The target is acyl carrier protein from the Terrabacteria group.

Target sequence: MEIENTIKKIMVAYLLPGAQADRIGLDDSLRHVHGLDSLGVVELRVQCEDLFGIRISDRDFLSENFASVRTVAALVRRLLHEAA

Starting nanobody, numbered sequentially along the chain: EVQLVESGGGLVQPGGSLRLSCAASGFTFSEYNMSWVRQAPGKGLEWVATIFSKLGITDYVDSVKGRFTISRDNAKKSLYLQMNSLRAEDTAVYYCAKNDTRGSGEPSFYRGQGTLVTVSS

Structure prediction before any mutation:
């Protein structure tokens, strides 16, 4: 849950002023529930790369990977586990 | 250069505890995510836990949640794994690992020689 909570904090800090992290559902559509546009998704990618110490390639920068907090967290875990 | 030296393994009864240590050198320890991975007899490497450099947050494989605690001491360039409520399935060689997935360079994964943990009644 620490990864998921960090993603929610990124959203509140950079993308959703006035929102509260604990009110963001893991399966909420980032686009439809929270209104993230293309620039917001790019900012989320950049902040995840910086804070988690990972690289998210263009091949991984897909709408299905950035659909919800749950899918972003799964991407972060996969990239950490596949580093070698 | 990069050197990782694990210690603290041994023979322990089920339900027992061990604390693993990893001494790191040859890089700026505080700037890197660090992990414990393990290899059980006849099996491949399994990721166990990671501690993140910037946030100090942690993540664990489900089978060890609530029993294992990863920690680090940046001043001592050391990584730790506190293992409680040990089970026979935790028997493995445990490796300290430096994850280098940052930046534009090739990803790298450094690990030490490992330390053997045997959980047997």

All structures and outcomes here are model-based predictions, and none has been checked by experiment.

The first mutant carries Pro107Asn in the binder's CDR3, and predicted affinity rises. Neither side chain holds a steady contact with the target, although the binder's Thr101 now rests against target Ile54. Replacing proline may let the loop settle differently, but the contacts offer no direct explanation. Asn107 enters the parent sequence, the best design so far and the basis for each new mutant.

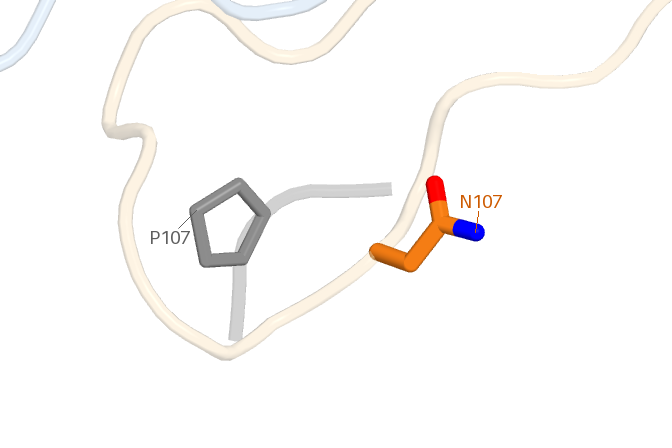
Pro107Asn, with the old binder laid onto the new pose, the old side chain in gray and the new in orange; target residues, blue in other close-ups, are too distant to be drawn. Here and below, any dashes link polar atoms that lie close in one sampled model; the discussion ignores those that don't recur across predictions.

With Leu55Arg in CDR2, computed binding goes down. Arginine lies against target Leu51 as leucine did, but the surroundings shift: binder Ile57 trades target Ile3 for Thr6, binder Thr101 leaves target Ile54, and binder Lys54 gains a hydrogen bond to the backbone of target Asp50. A long, charged side chain may be a poor match for this nonpolar contact. Leu55 stays.

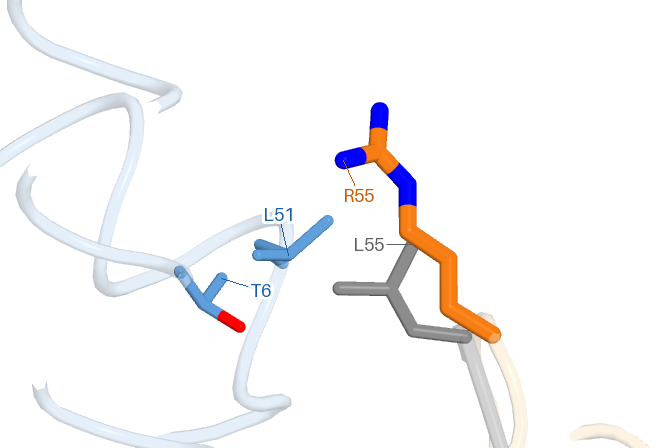
Leu55Arg beside target Thr6 and Leu51.

Lys54His, also in CDR2, is predicted to destabilize the complex severely. In the parent sequence, lysine forms a salt bridge with target Asp50 and leans on target Leu51. The mutant cannot be placed reliably on the target, so its contacts are unknown. Histidine is shorter and mostly uncharged at neutral pH, which makes loss of the salt bridge a plausible cause. Lysine is retained.

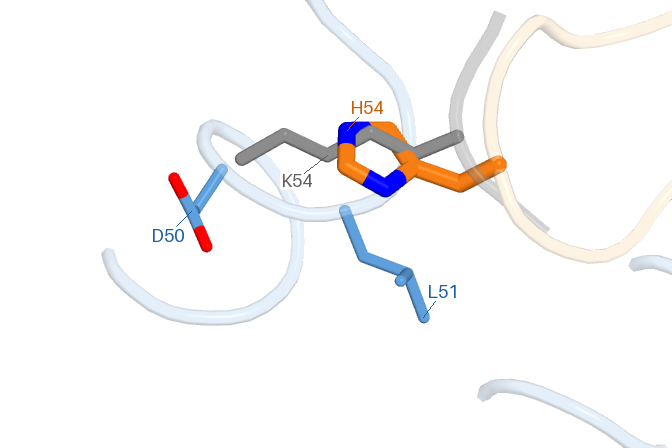
Lys54His with target Asp50 and Leu51.

A mutant combining Phe52Ser in CDR2 with Asn99Trp in CDR3 ranks lower. The binder's Phe52 had nestled among target Ile3, Phe52 and Leu80, while its Asn99 hydrogen-bonded to the backbone of target Leu80. Serine would leave that hydrophobic patch poorly covered, and tryptophan may be too bulky for its site. No dependable binding geometry emerges, however, and neither mutation can be blamed alone. Both are dropped.

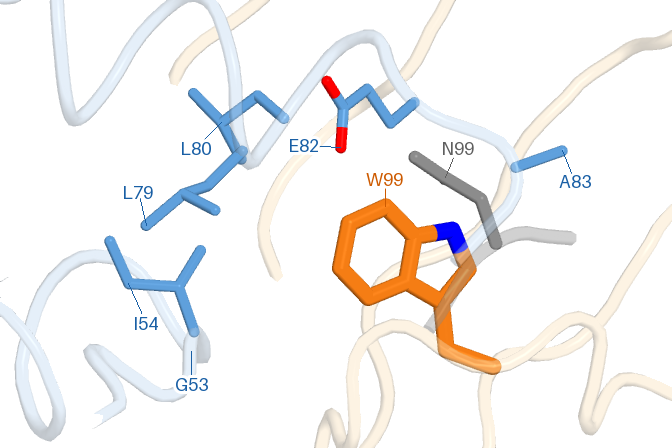
Asn99Trp among target Gly53, Ile54, Leu79, Leu80, Glu82 and Ala83.

When Asn33Ser in CDR1 accompanies Phe52Tyr in CDR2, predicted affinity falls sharply. Both binder positions had engaged target Phe52, the asparagine by a hydrogen bond to its backbone and the phenylalanine by nonpolar contact. Serine may be too short to keep the bond, and tyrosine may push a hydroxyl into a hydrophobic patch. The modelled arrangement is too uncertain to confirm either idea, and the parent sequence stands.

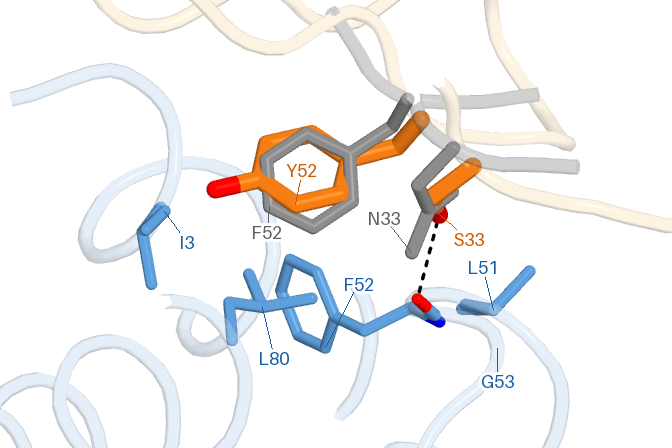
Phe52Tyr and Asn33Ser with target Ile3, Leu51, Phe52, Gly53 and Leu80.

The CDR3 mutant Phe109Tyr outperforms the parent sequence in silico. Either ring lies across target Ala83 and Ala84, so the contacts do not reveal the source of the gain. Tyrosine preserves the aromatic surface and adds a hydroxyl, which may suit a site near the target's chain end, where water and backbone groups can serve as partners. Tyr109 is carried forward.

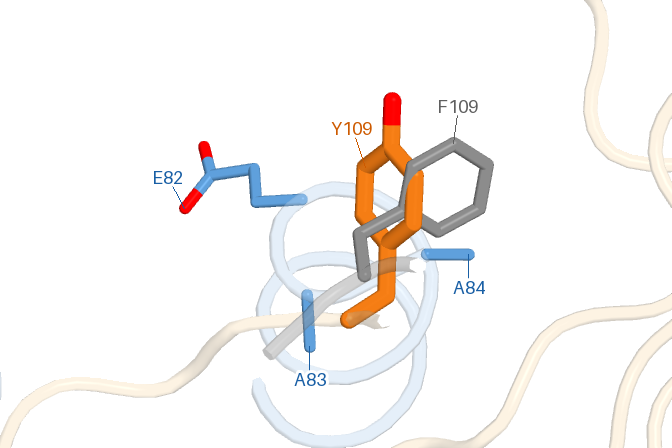
Phe109Tyr next to target Glu82, Ala83 and Ala84.

Gly105Leu, in the same loop, ranks lower. Glycine only grazes target Arg55, and leucine finds no lasting partner. The mutation probably restricts the backbone and exposes a hydrophobic side chain with nothing gained in return, so glycine remains.

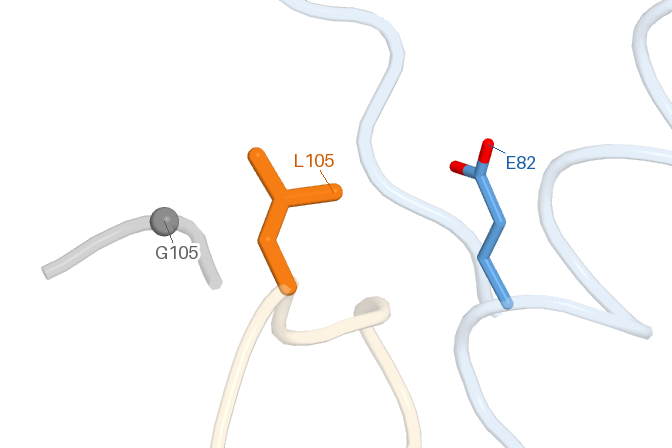
Gly105Leu near target Glu82, with the old binder superimposed on the new pose.

Pairing Lys54Glu in CDR2 with Asn99Arg in CDR3 sends computed binding down steeply. Lysine had been paired with target Asp50, and glutamate would set like charges face to face. Arginine adds length and charge where asparagine only brushed target Leu80 and Ala83. Either change could be costly, but this double mutant yields no trustworthy pose and does not separate them. Neither is kept.

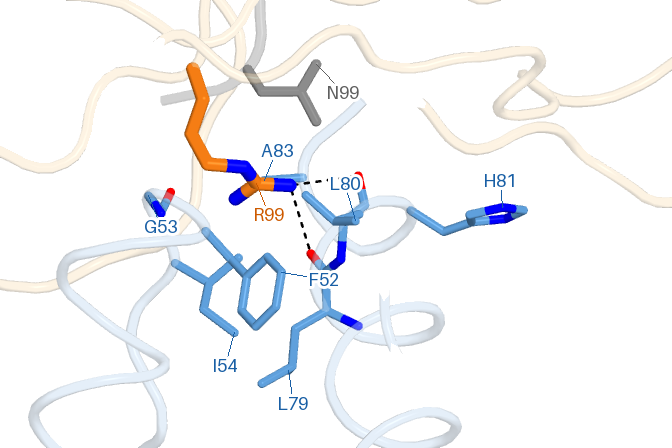
Asn99Arg amid target residues including Phe52, Ile54, Leu79, Leu80 and Ala83.

Asn107Ile in CDR3 underperforms in silico. In the model of the current parent sequence, Asn107 reaches the target, hydrogen-bonding to the backbone of Arg55 and touching both Arg55 and Ala83. Isoleucine keeps only the contact with target Ala83. Its side chain cannot form hydrogen bonds, which probably accounts for the loss, and asparagine stays.

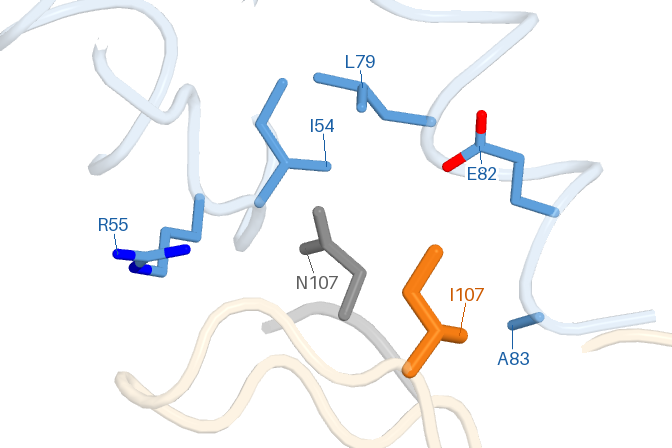
Asn107Ile with target Ile54, Arg55, Leu79, Glu82 and Ala83.

For Asp59Glu in CDR2, predicted affinity falls by a wide margin. Glutamate retains the salt bridge with target Arg77 and the contact with target Ile3, but no longer fits closely against the arginine. Nearby, binder Phe52 and Ile57 both lose target Ile3, and binder Thr58 loses a hydrogen bond to target Glu2. A new contact between framework Leu45 and target Ala84 does not compensate. One extra methylene seems enough to displace the neighboring residues, so Asp59 is retained.

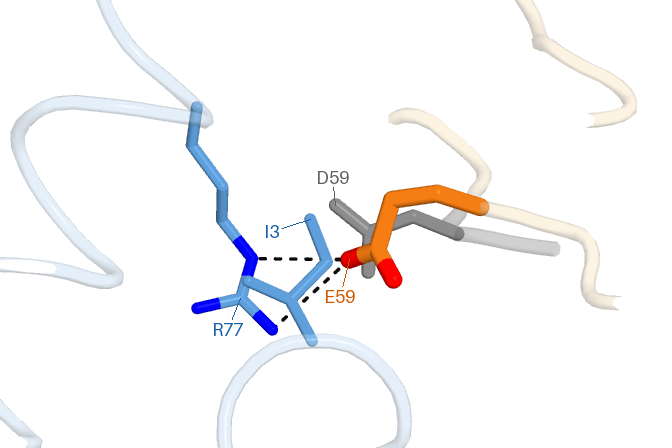
Asp59Glu beside target Ile3 and Arg77.

Asn107Ser in CDR3 is predicted to destabilize the complex. Serine gives up the hydrogen bond to the backbone of target Arg55 and the packing against target Arg55 and Ala83, and merely skims target Ala84. Binder Thr101 gains a main-chain hydrogen bond with target Arg55, and binder Ile57 meets target Phe52, yet these do not offset the loss. Taken with the isoleucine result, this suggests that position 107 needs both polarity and sufficient reach. The parent sequence is unchanged.

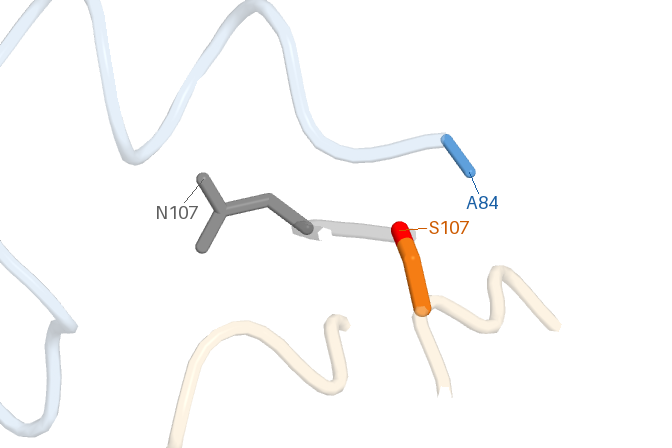
Asn107Ser near target Ala84, with the old binder overlaid on the new pose.

With Leu55Val in CDR2 and Asn99His in CDR3 together, computed binding goes up. Valine keeps leucine's contact with target Leu51 but not with target Thr6, while histidine settles against target Leu80, which asparagine had scarcely reached. Binder Asp59 loses its packing against target Arg77, and binder Thr101 its hydrogen bond to the backbone of target Gly53. Better coverage of target Leu80 could explain the gain, though the credit cannot be divided between the mutations. Both join the parent sequence.

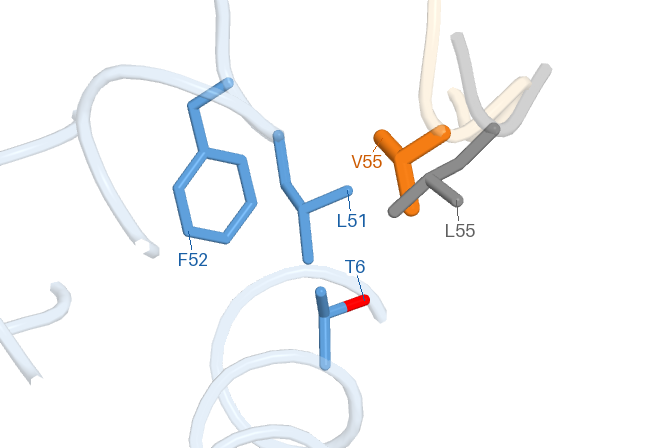
Leu55Val with target Thr6, Leu51 and Phe52.

The single CDR3 mutant His99Arg ranks far lower. Arginine still lies against target Leu80 and even adds a hydrogen bond to the backbone of target Leu79, so the contacts alone do not explain the result. One possibility is that partly burying a charge beside these leucines costs more than the bond repays. His99 stays.

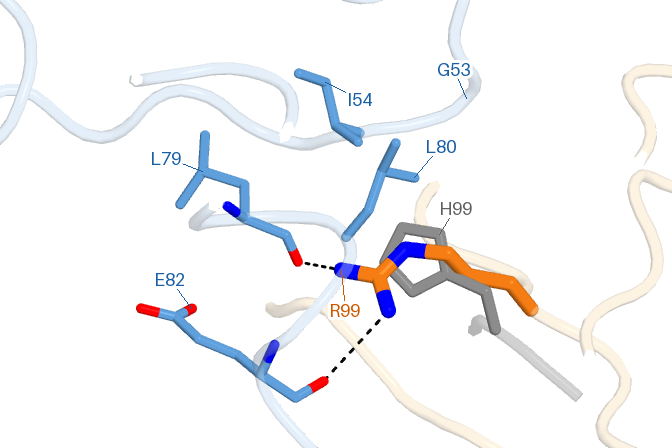
His99Arg among target Gly53, Ile54, Leu79, Leu80 and Glu82.

Combining Lys54Asn in CDR2 with Thr101Tyr in CDR3 makes predicted affinity fall. Asparagine still touches target Leu51, but replaces the salt bridge to target Asp50 with a hydrogen bond to its backbone. Tyrosine covers target Gly53 and Ile54 where threonine covered Ile54 and Arg55, and binder Asn33 gains a hydrogen bond to the backbone of target Gly53. Loss of the charge pair would fit the other Lys54 mutants, although tyrosine's bulk may also contribute. Both mutations are discarded.

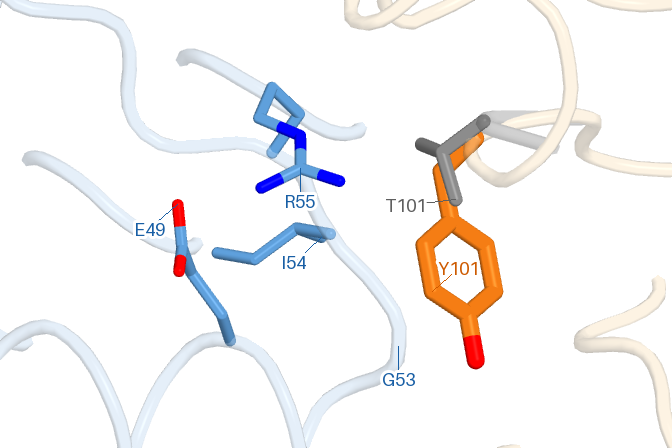
Thr101Tyr with target Glu49, Gly53, Ile54 and Arg55.

Asn107Pro and Tyr109Phe restore two starting residues in CDR3, and the mutant underperforms in silico. In the parent sequence, Asn107 hydrogen-bonds to the backbone of target Arg55, and Tyr109 now does the same with target Leu80. Proline instead touches target Ala83, while phenylalanine keeps only the ring contacts with target Ala83 and Ala84. Binder Thr101 regains its bond to the backbone of target Gly53, but the lost polar links appear to matter more. Asn107 and Tyr109 remain.

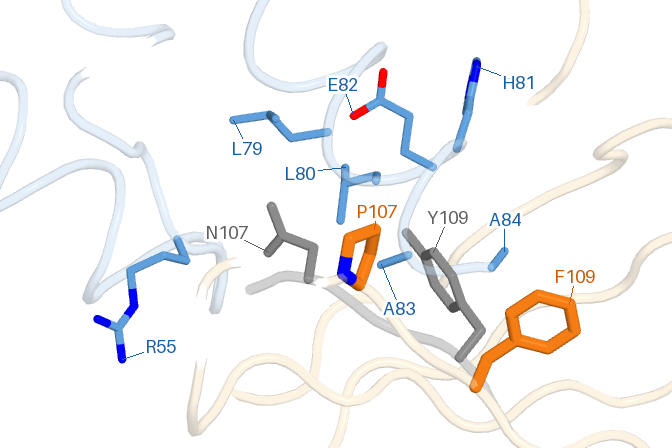
Tyr109Phe and Asn107Pro with target Arg55 and the stretch from Leu79 to Ala84.

Thr101Val in CDR3 is predicted to stabilize the complex. Valine has nearly the shape of threonine, with a methyl in place of the hydroxyl, and sits against the same target residues, Ile54 and Arg55. Elsewhere, binder Asn33 gains a hydrogen bond to the backbone of target Gly53, and binder Thr50 meets target Leu80. Threonine makes no hydrogen bond to the target in the parent sequence, so a nonpolar group is probably easier to bury here. Val101 is adopted.

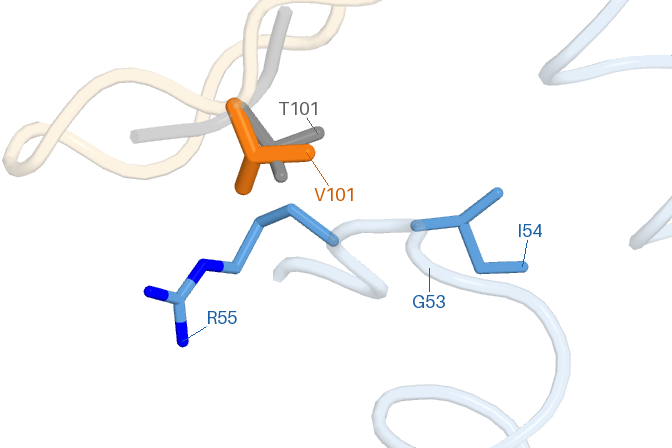
Thr101Val beside target Gly53, Ile54 and Arg55.

The best design overall carries Leu55Val, Asn99His, Thr101Val, Pro107Asn and Phe109Tyr. It ranks far higher than the starting nanobody, and its interface is predicted with confidence.

Final sequence: EVQLVESGGGLVQPGGSLRLSCAASGFTFSEYNMSWVRQAPGKGLEWVATIFSKVGITDYVDSVKGRFTISRDNAKKSLYLQMNSLRAEDTAVYYCAKHDVRGSGENSYYRGQGTLVTVSS

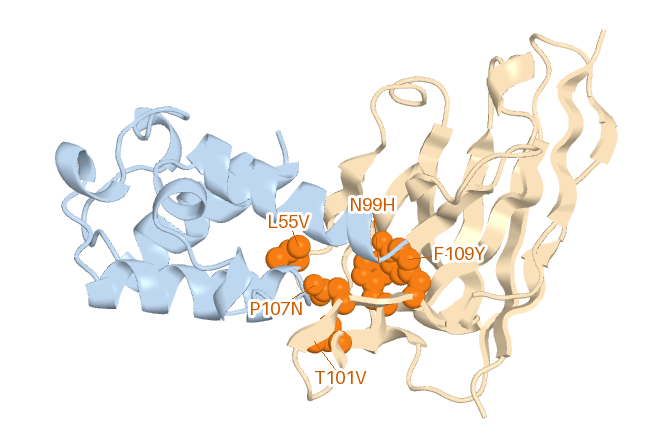
The whole final complex, with the target in pale blue, the binder in pale orange and the side chains that differ from the start as orange spheres.

Against this target, the predictions favor a hydrophobic center flanked by well-fitted charge pairs. Binder Phe52 covers target Ile3, Phe52 and Leu80, supported by the binder's Trp47, Thr50 and Ile57. Lysine is preferred at binder position 54, opposite target Asp50, and aspartate at 59, opposite target Arg77. An aliphatic residue at 55 suits target Leu51, while binder Asn33 and Thr58 supply hydrogen bonds to the target's backbone and its Glu2, respectively.

In CDR3, the predictions favor a compact nonpolar side chain at 101, asparagine at 107 and tyrosine at 109, the latter pair bonding to the backbone of target Arg55 and Leu80. Histidine is accommodated at 99, although its benefit is never isolated and it is not among the final model's steady contacts.

The changes to avoid, on computed binding, are removing the positive charge at 54, lengthening the acid at 59, placing arginine at 55 or 99, putting leucine at 105, and giving up asparagine's hydrogen bond at 107. Replacements of binder Phe52 and Asn33 are also disfavored, though that evidence comes only from double mutants with uncertain poses.